The starting design is a nanobody that sits against the C-terminal region of a bacterial protein, a probable molybdenum cofactor guanylyltransferase, using both its CDR loops and its framework. All structures and binding outcomes here are computed, not measured. Residues are numbered sequentially along each chain, without an antibody numbering scheme.

Target: MKEFGTAVILAGGKSSRMGFDKQLLKINERRLIDSLRRKLKKLFDEIIVVTNKSEYYLGFSDKITKDIIVGKGPLSGIHAGLTVANSHYVYFIACDMPNINLDYIQYMKSQIEGANVKACVTKYGEWIEPFNAFYSKGIIEDIEEHLTQNRRSVNSLLSKLKVHYIEEEKAREFSPNWDMFLNLNTKEELYDYLKTINSQN

Starting nanobody: QVQLVESGGGLVQAGGSLRLSCAASGSIFSLAEIGWYRQAPGKQRDFLAVITRNGRTLYADSVKGRFTISRDNAKNTAYLQMNSLKVEDTAVYYCAAILFSNRVSRYWGQGTQVTVSS

Modelled complex:
Amino acid sequence: MKEFGTAVILAGGKSSRMGFDKQLLKINERRLIDSLRRKLKKLFDEIIVVTNKSEYYLGFSDKITKDIIVGKGPLSGIHAGLTVANSHYVYFIACDMPNINLDYIQYMKSQIEGANVKACVTKYGEWIEPFNAFYSKGIIEDIEEHLTQNRRSVNSLLSKLKVHYIEEEKAREFSPNWDMFLNLNTKEELYDYLKTINSQN
Amino acid sequence: QVQLVESGGGLVQAGGSLRLSCAASGSIFSLAEIGWYRQAPGKQRDFLAVITRNGRTLYADSVKGRFTISRDNAKNTAYLQMNSLKVEDTAVYYCAAILFSNRVSRYWGQGTQVTVSS
């Protein structure tokens, strides 16, 4: 099994605040998920989409899967992606995060290459960023046990495990304004985002 | 919900100074990081400076040493002191509030024009 090579895009969850499905978010006439996929292909040779709407991806050459342990929040999607991945360490991002930073992904890889850790995640104070992060296949059983006990918090799971945490100060060297963790959760947020990248609109 | 209003823009001669203000409405200003950005016509919006909830500051290289960001949580206001202004600093200046909860959200003001004449 390769140490690296797999990225997972998590495309689950409700989009009620948007009035439409976030998987259909578009920037410049292209679905955001398609743009993410193109960028990730620069660093990963396997892309997996975790979704309950496989019909949106007809003709996709990439692997499509869905939650195996349903309705348990972010850990359900992470578990599903890890189960079908062909790499030991797997990169995870949500489909509504427009500003992936390839240099930061490379930095995270360098910090865990040859290590024996369950995850690599970024800290902000008492918070962690569960997406834009690496998880190992070695965490699958820990996730299953955690969810069987009706626990759903990613942070509480990771607190019990050998995890490589990247401190806020280091992450800000790559993204001083935390842009690489931005979510687009409403039409207003999308519209405002578009103004920052294209002043004509 | 955070609403942001910038003020203090205007016309200034090169070498001069301006102080921009970002007044926030709503109860969560003290929980937010505040950033300043600028956008010239036809360009993307450029990051200038950020001040964290705890007062830590970070600057873009292009303005380091000339610009100073600060905040007054009692007044729900952040400031950008701009010194040694250059014609290249001409832009619309925006403040942004960044909130950290179960997701990262960013809210923008409407912008204030700064024009630097030679």

In the binder's CDR3, Phe100 rests against target Tyr124 and Trp178, Val104 meets a hydrophobic patch, and Arg106 pairs with target Asp179. Binder Glu33, in CDR1, forms a salt bridge with target Arg172. The framework covers the target's Pro176–Asn177 loop and the helix carrying Asp192, Lys195 and Thr196.

The mutant p.Phe100Leu/p.Asn102Asp/p.Val104Pro/p.Ser105Arg ranks far lower than the start, which remains the working design. No reliable binding pose emerges. Two of these CDR3 positions had substantial contacts: Phe100 with target Tyr124 and Trp178, and Val104 with Trp178, Phe181, Leu182 and, through its backbone, Asn183. Asn102 and Ser105 only grazed target Trp127 and Glu189. With the substitutions made together, none can be singled out.

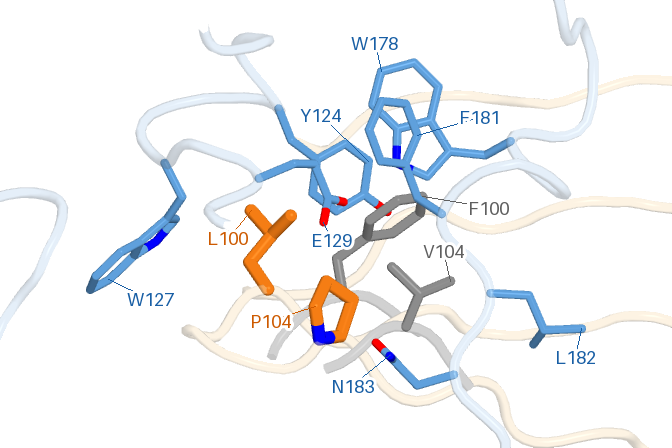
The p.Val104Pro and p.Phe100Leu sites near target Tyr124, Trp178 and Leu182, with old side chains gray, new ones orange and target residues blue. In every panel, a dashed line is a polar contact in that particular model; the text counts only contacts that most of the models share.

With p.Glu33Tyr/p.Thr52Asp/p.Ile98Gln/p.Val104Asn, predicted affinity falls steeply, and the mutant is dropped. Its placement on the target is uncertain. Tyrosine cannot reproduce Glu33's salt bridge to target Arg172, and asparagine brings a polar amide to Val104's hydrophobic site. Either could be costly, though the substitutions at Thr52 and Ile98, which only brushed target Arg172 and Asn177, may also contribute.

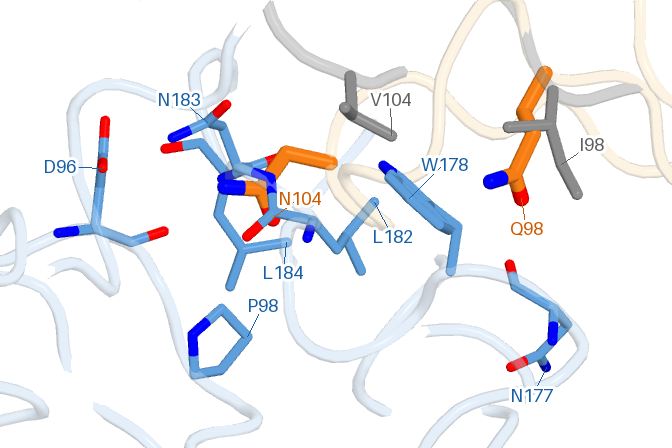
The p.Val104Asn and p.Ile98Gln sites, overlaid on the earlier pose, near target Asn177, Trp178 and Leu182.

On its own, p.Ser105Arg leaves the ranking essentially unchanged and is not kept. Target Glu189 is a natural partner for a positive charge, but this CDR3 arginine makes only glancing contact with it, as the serine did. Next door, binder Val104 loses its backbone hydrogen bonds to target Asn183.

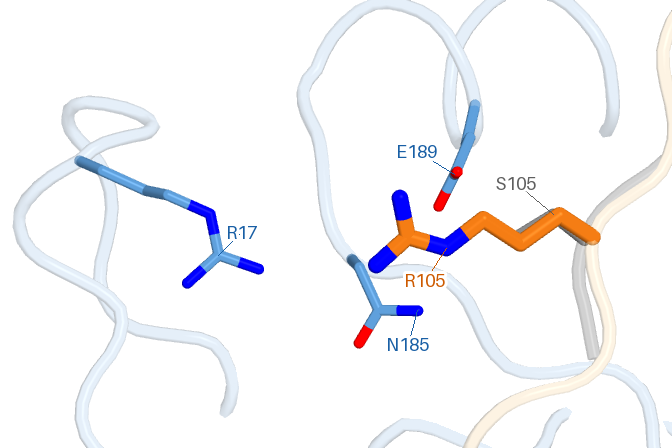
The p.Ser105Arg site with target Arg17, Asn185 and Glu189.

The substitution p.Val104Tyr is predicted to destabilize the complex severely, so valine stays. The mutant has no dependable pose. Valine fitted against target Trp178, Phe181 and Leu182 while its backbone bonded to Asn183, and a long phenolic side chain probably cannot fit there with the backbone so close.

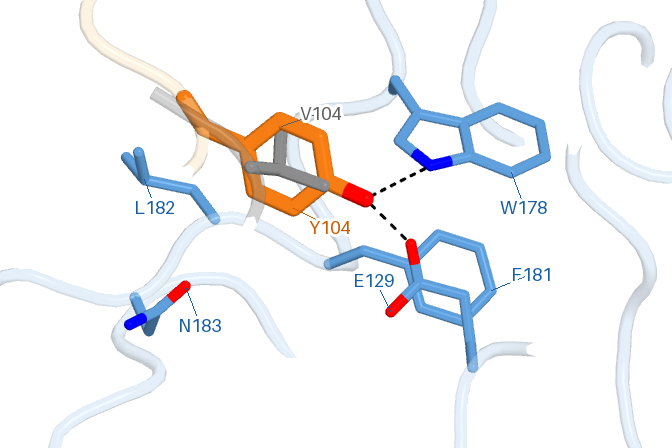
The p.Val104Tyr site with target Trp178, Phe181, Leu182 and Asn183.

Next, p.Thr52Arg/p.Leu58Ile/p.Val104Arg/p.Ser105Arg ranks far lower and is set aside. In CDR2, Arg52 gains a salt bridge to target Glu168, and Ile58 lies against Glu168 where leucine met Arg172. In CDR3, Arg104 reaches target Tyr124 and pairs with Glu129, giving up valine's hydrophobic patch and the bonds to Asn183. Arg105 finds no lasting partner, and binder Arg106 trades its contact with target Leu182 for a hydrogen bond to the Asn177 backbone. The new salt bridges apparently do not repay what is lost around Leu182.

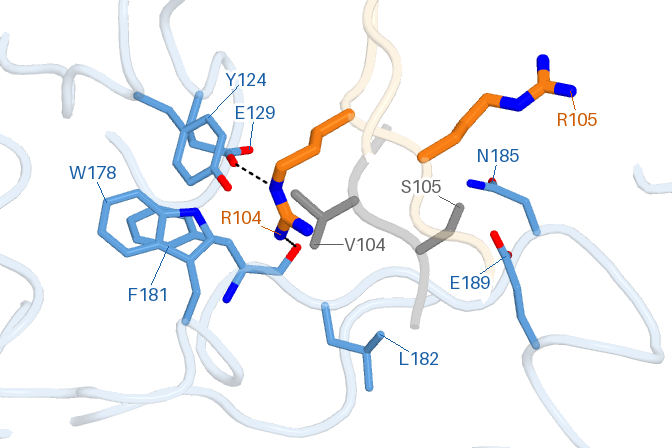
The p.Val104Arg and p.Ser105Arg sites with target Tyr124, Glu129, Leu182 and Glu189.

Predicted affinity falls sharply with p.Arg106Asn, which is rejected. No convincing pose remains. The CDR3 arginine did two jobs, pairing with target Asp179 and lying against Leu182, and a short, neutral asparagine seems ill suited to both.

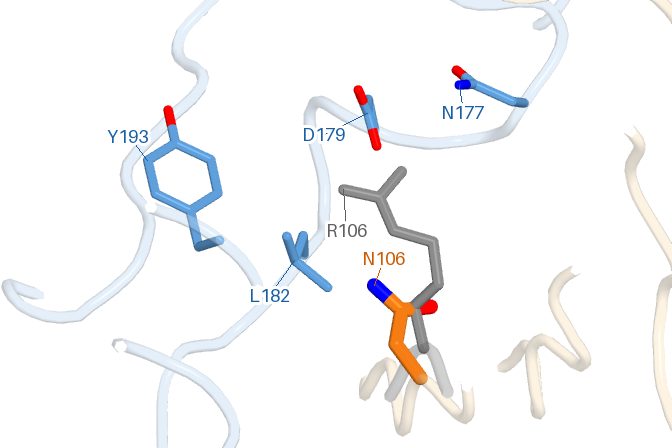
The p.Arg106Asn site, overlaid on the earlier pose, with target Asn177, Asp179 and Leu182.

At the same position, p.Arg106Thr ranks far below the working design, which keeps its arginine. The pose is again unresolved. Threonine offers a methyl group that might suit target Leu182, but it lacks the reach and charge to pair with Asp179.

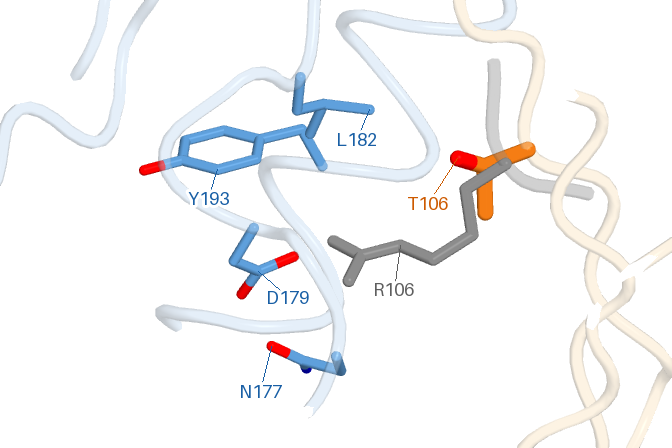
The p.Arg106Thr site, overlaid on the earlier pose, with target Asp179, Leu182 and Tyr193.

The combination p.Arg56Phe/p.Leu58His/p.Phe100Tyr/p.Arg106Val is predicted to destabilize the complex greatly and goes no further. It cannot be placed reliably. In CDR2, it removes Arg56's potential repulsion with target Arg172 and makes Leu58, which touched that residue, more polar. In CDR3, it adds a hydroxyl to the ring facing target Tyr124 and Trp178. Given the preceding mutants, losing Arg106's bridge to Asp179 could be enough to explain the result, so little can be concluded about the other substitutions.

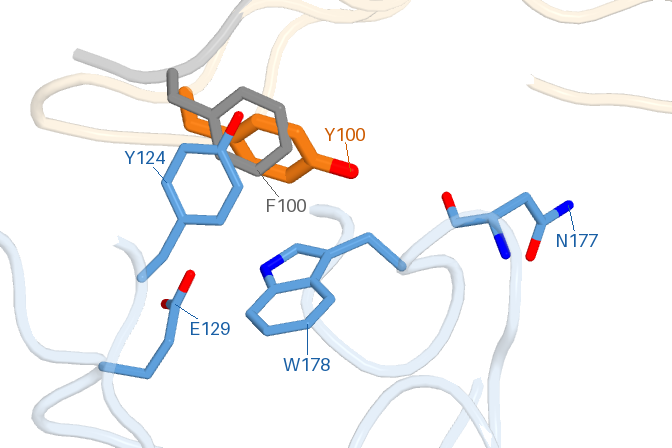
The p.Phe100Tyr site, overlaid on the earlier pose, with target Tyr124, Glu129 and Trp178.

With p.Asn102Phe, predicted affinity holds about level, and the working design stands. The asparagine skimmed target Trp127, and the phenylalanine merely skims Trp127 and Pro74. This CDR3 position appears too peripheral for the added ring to bury much surface.

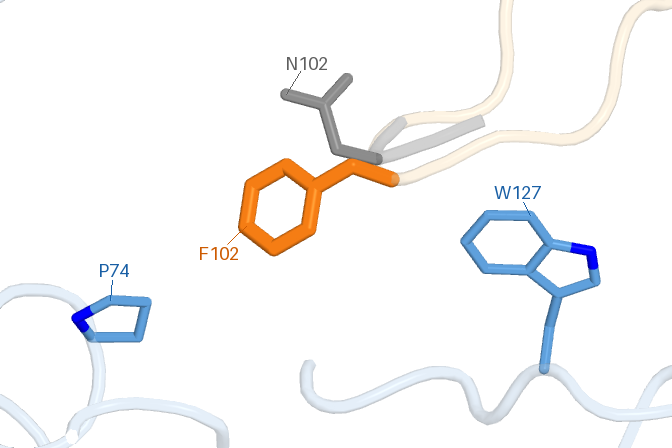
The p.Asn102Phe site with target Pro74 and Trp127.

The single substitution p.Val104Pro ranks higher and becomes the working design. Proline keeps the contact with target Leu182 and the backbone hydrogen bonds to Asn183, although it no longer rests on Trp178 or Phe181. The surrounding CDR3 engages more closely: binder Ile98 now lies against target Leu182, Asn102 settles on Trp127, and the Arg103 backbone bonds to Asn185. Proline is compact and nonpolar like valine, and its ring may additionally hold the loop in a shape that suits this surface.

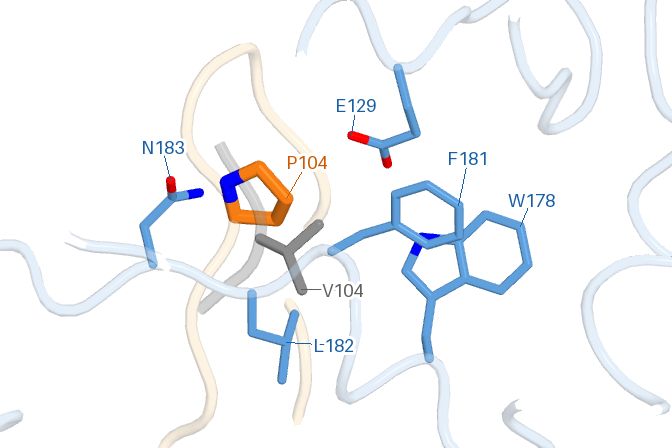
The p.Val104Pro site with target Trp178, Phe181, Leu182 and Asn183.

On this proline background, p.Thr52Gln makes predicted affinity fall a long way, and threonine is retained. The mutant has no trustworthy pose. Thr52 made only faint contact with target Glu168 and Arg172, so the contacts do not explain the loss. The small, branched residue may support the shape of CDR2.

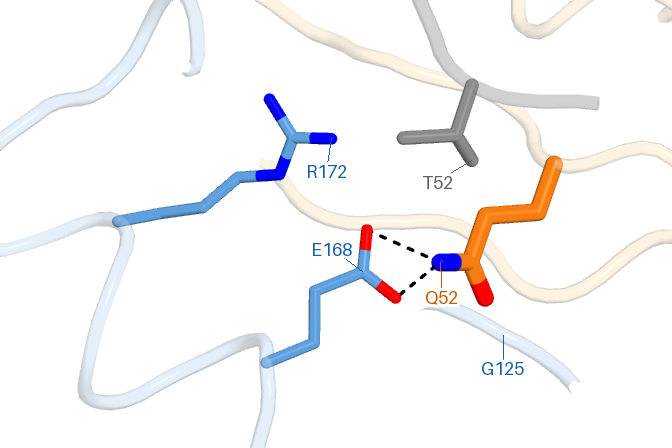
The p.Thr52Gln site with target Gly125, Glu168 and Arg172.

The mutant p.Ile98Val ranks about the same as the working design and is not adopted. Both branched side chains reach target Leu182 from the base of CDR3, so isoleucine's extra carbon appears dispensable.

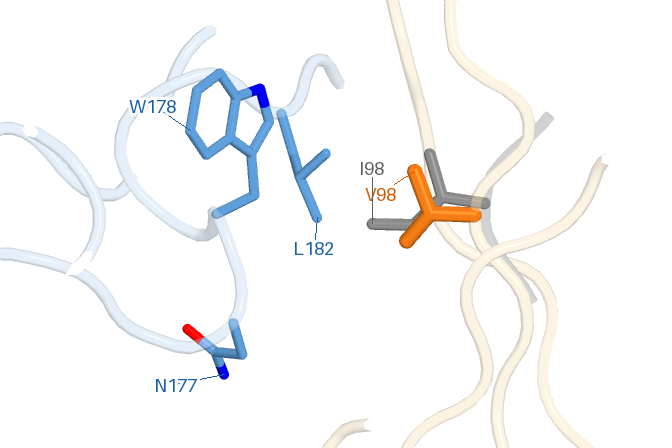
The p.Ile98Val site with target Asn177, Trp178 and Leu182.

Introducing p.Arg106His is predicted to destabilize the complex strongly, leaving the working design as it is. No credible pose is found. Here Arg106 bonded to the target's Asn177 backbone as well as pairing with Asp179 and covering Leu182. Histidine, shorter and mostly uncharged at neutral pH, is unlikely to make the same set of contacts.

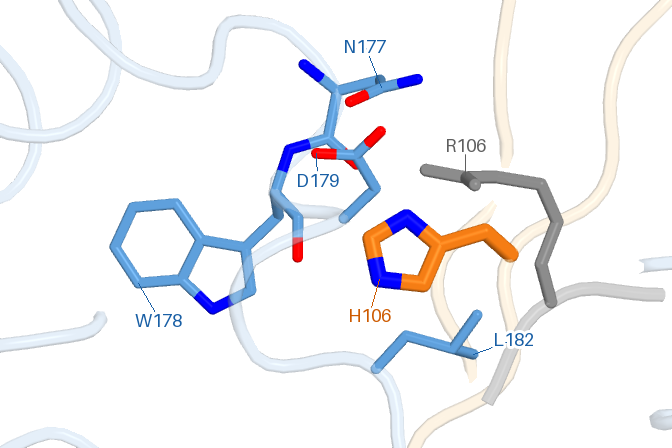
The p.Arg106His site with target Asn177, Asp179 and Leu182.

For p.Glu33Gln/p.Ser101Arg/p.Arg106Lys/p.Tyr107Arg, the ranking is far lower, and nothing is carried forward. The binding geometry is undetermined. Glutamine removes Glu33's like-charge approach to target Glu168, but also its salt bridge to Arg172. Lysine keeps the charge at 106 without arginine's broad hydrogen-bonding group. The new arginines replace CDR3 residues that hardly touched target Trp127 and Glu189. With so much changed, whether lysine alone could serve remains open.

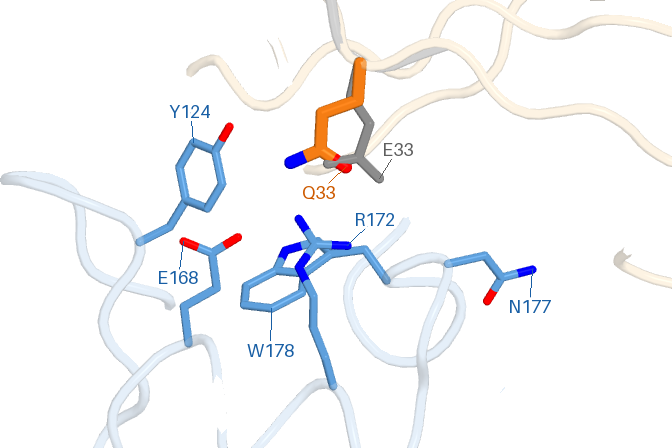
The p.Glu33Gln site, overlaid on the earlier pose, with target Glu168 and Arg172.

With p.Ile34Val/p.Leu58Ile/p.Asn102Asp/p.Ser105Arg, predicted affinity rises, and the mutant becomes the working design. Arg105 forms a salt bridge with target Glu189, replacing the hydrogen bond and close contact that serine made in the proline background. Ile58 preserves leucine's contacts with target Arg172 and Pro176, Asp102 stays against Trp127, and position 34 in CDR1 has no persistent target contact before or after. Binder Pro104 and the Ser101 backbone both gain contact with target Tyr124. Binder Arg56 no longer lies close to target Arg172, while Ile98 and Arg103 lose their packing against target Leu182 and Asn183, respectively.

The salt bridge is a plausible contributor, but p.Ser105Arg alone made no clear difference on the starting design, and no substitution here is isolated. This design also contains every substitution of the first mutant except p.Phe100Leu. That casts suspicion on the loss of Phe100, although the two also differ at positions 34 and 58.

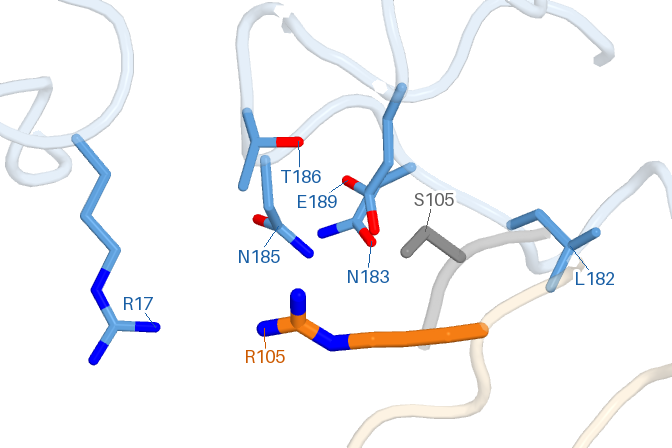
The p.Ser105Arg site with target Asn185, Thr186 and Glu189.

The best design overall is therefore p.Ile34Val/p.Leu58Ile/p.Asn102Asp/p.Val104Pro/p.Ser105Arg, which ranks far higher than the start and has a confidently modelled interface.

Final nanobody: QVQLVESGGGLVQAGGSLRLSCAASGSIFSLAEVGWYRQAPGKQRDFLAVITRNGRTIYADSVKGRFTISRDNAKNTAYLQMNSLKVEDTAVYYCAAILFSDRPRRYWGQGTQVTVSS

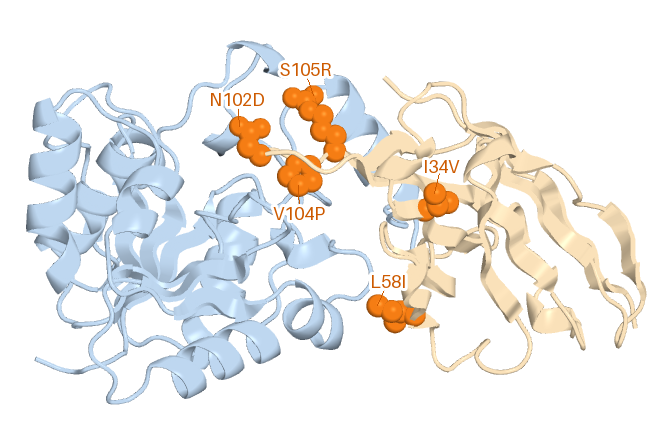
The whole final complex, with the target pale blue, the binder pale orange and the side chains that differ from the start as orange spheres.

Against this target, the predictions favor a CDR3 fitted to the loop surface around Tyr124, Trp178 and Leu182. They call for arginine at binder position 106, spanning target Asp179 and Leu182, and a compact nonpolar residue at 104, with proline preferred. Phenylalanine at 100 and glutamate at 33, facing target Arg172, are worth keeping, though neither is tested alone. So are the unvaried framework contacts: binder Tyr37 and Phe47 at target Pro176–Asn177, and Gln39, Gln44, Arg45 and Trp108 along target Asp192 to Ile197.

There is more latitude at binder position 102, at 98 between isoleucine and valine, and apparently at 58 between leucine and isoleucine. Arginine at 105 can pair with target Glu189 when the surrounding loop allows. The predictions disfavor shorter, neutral residues at 106, bulky ones at 104, glutamine in place of Thr52, and new salt bridges gained at the expense of the hydrophobic contacts around target Leu182.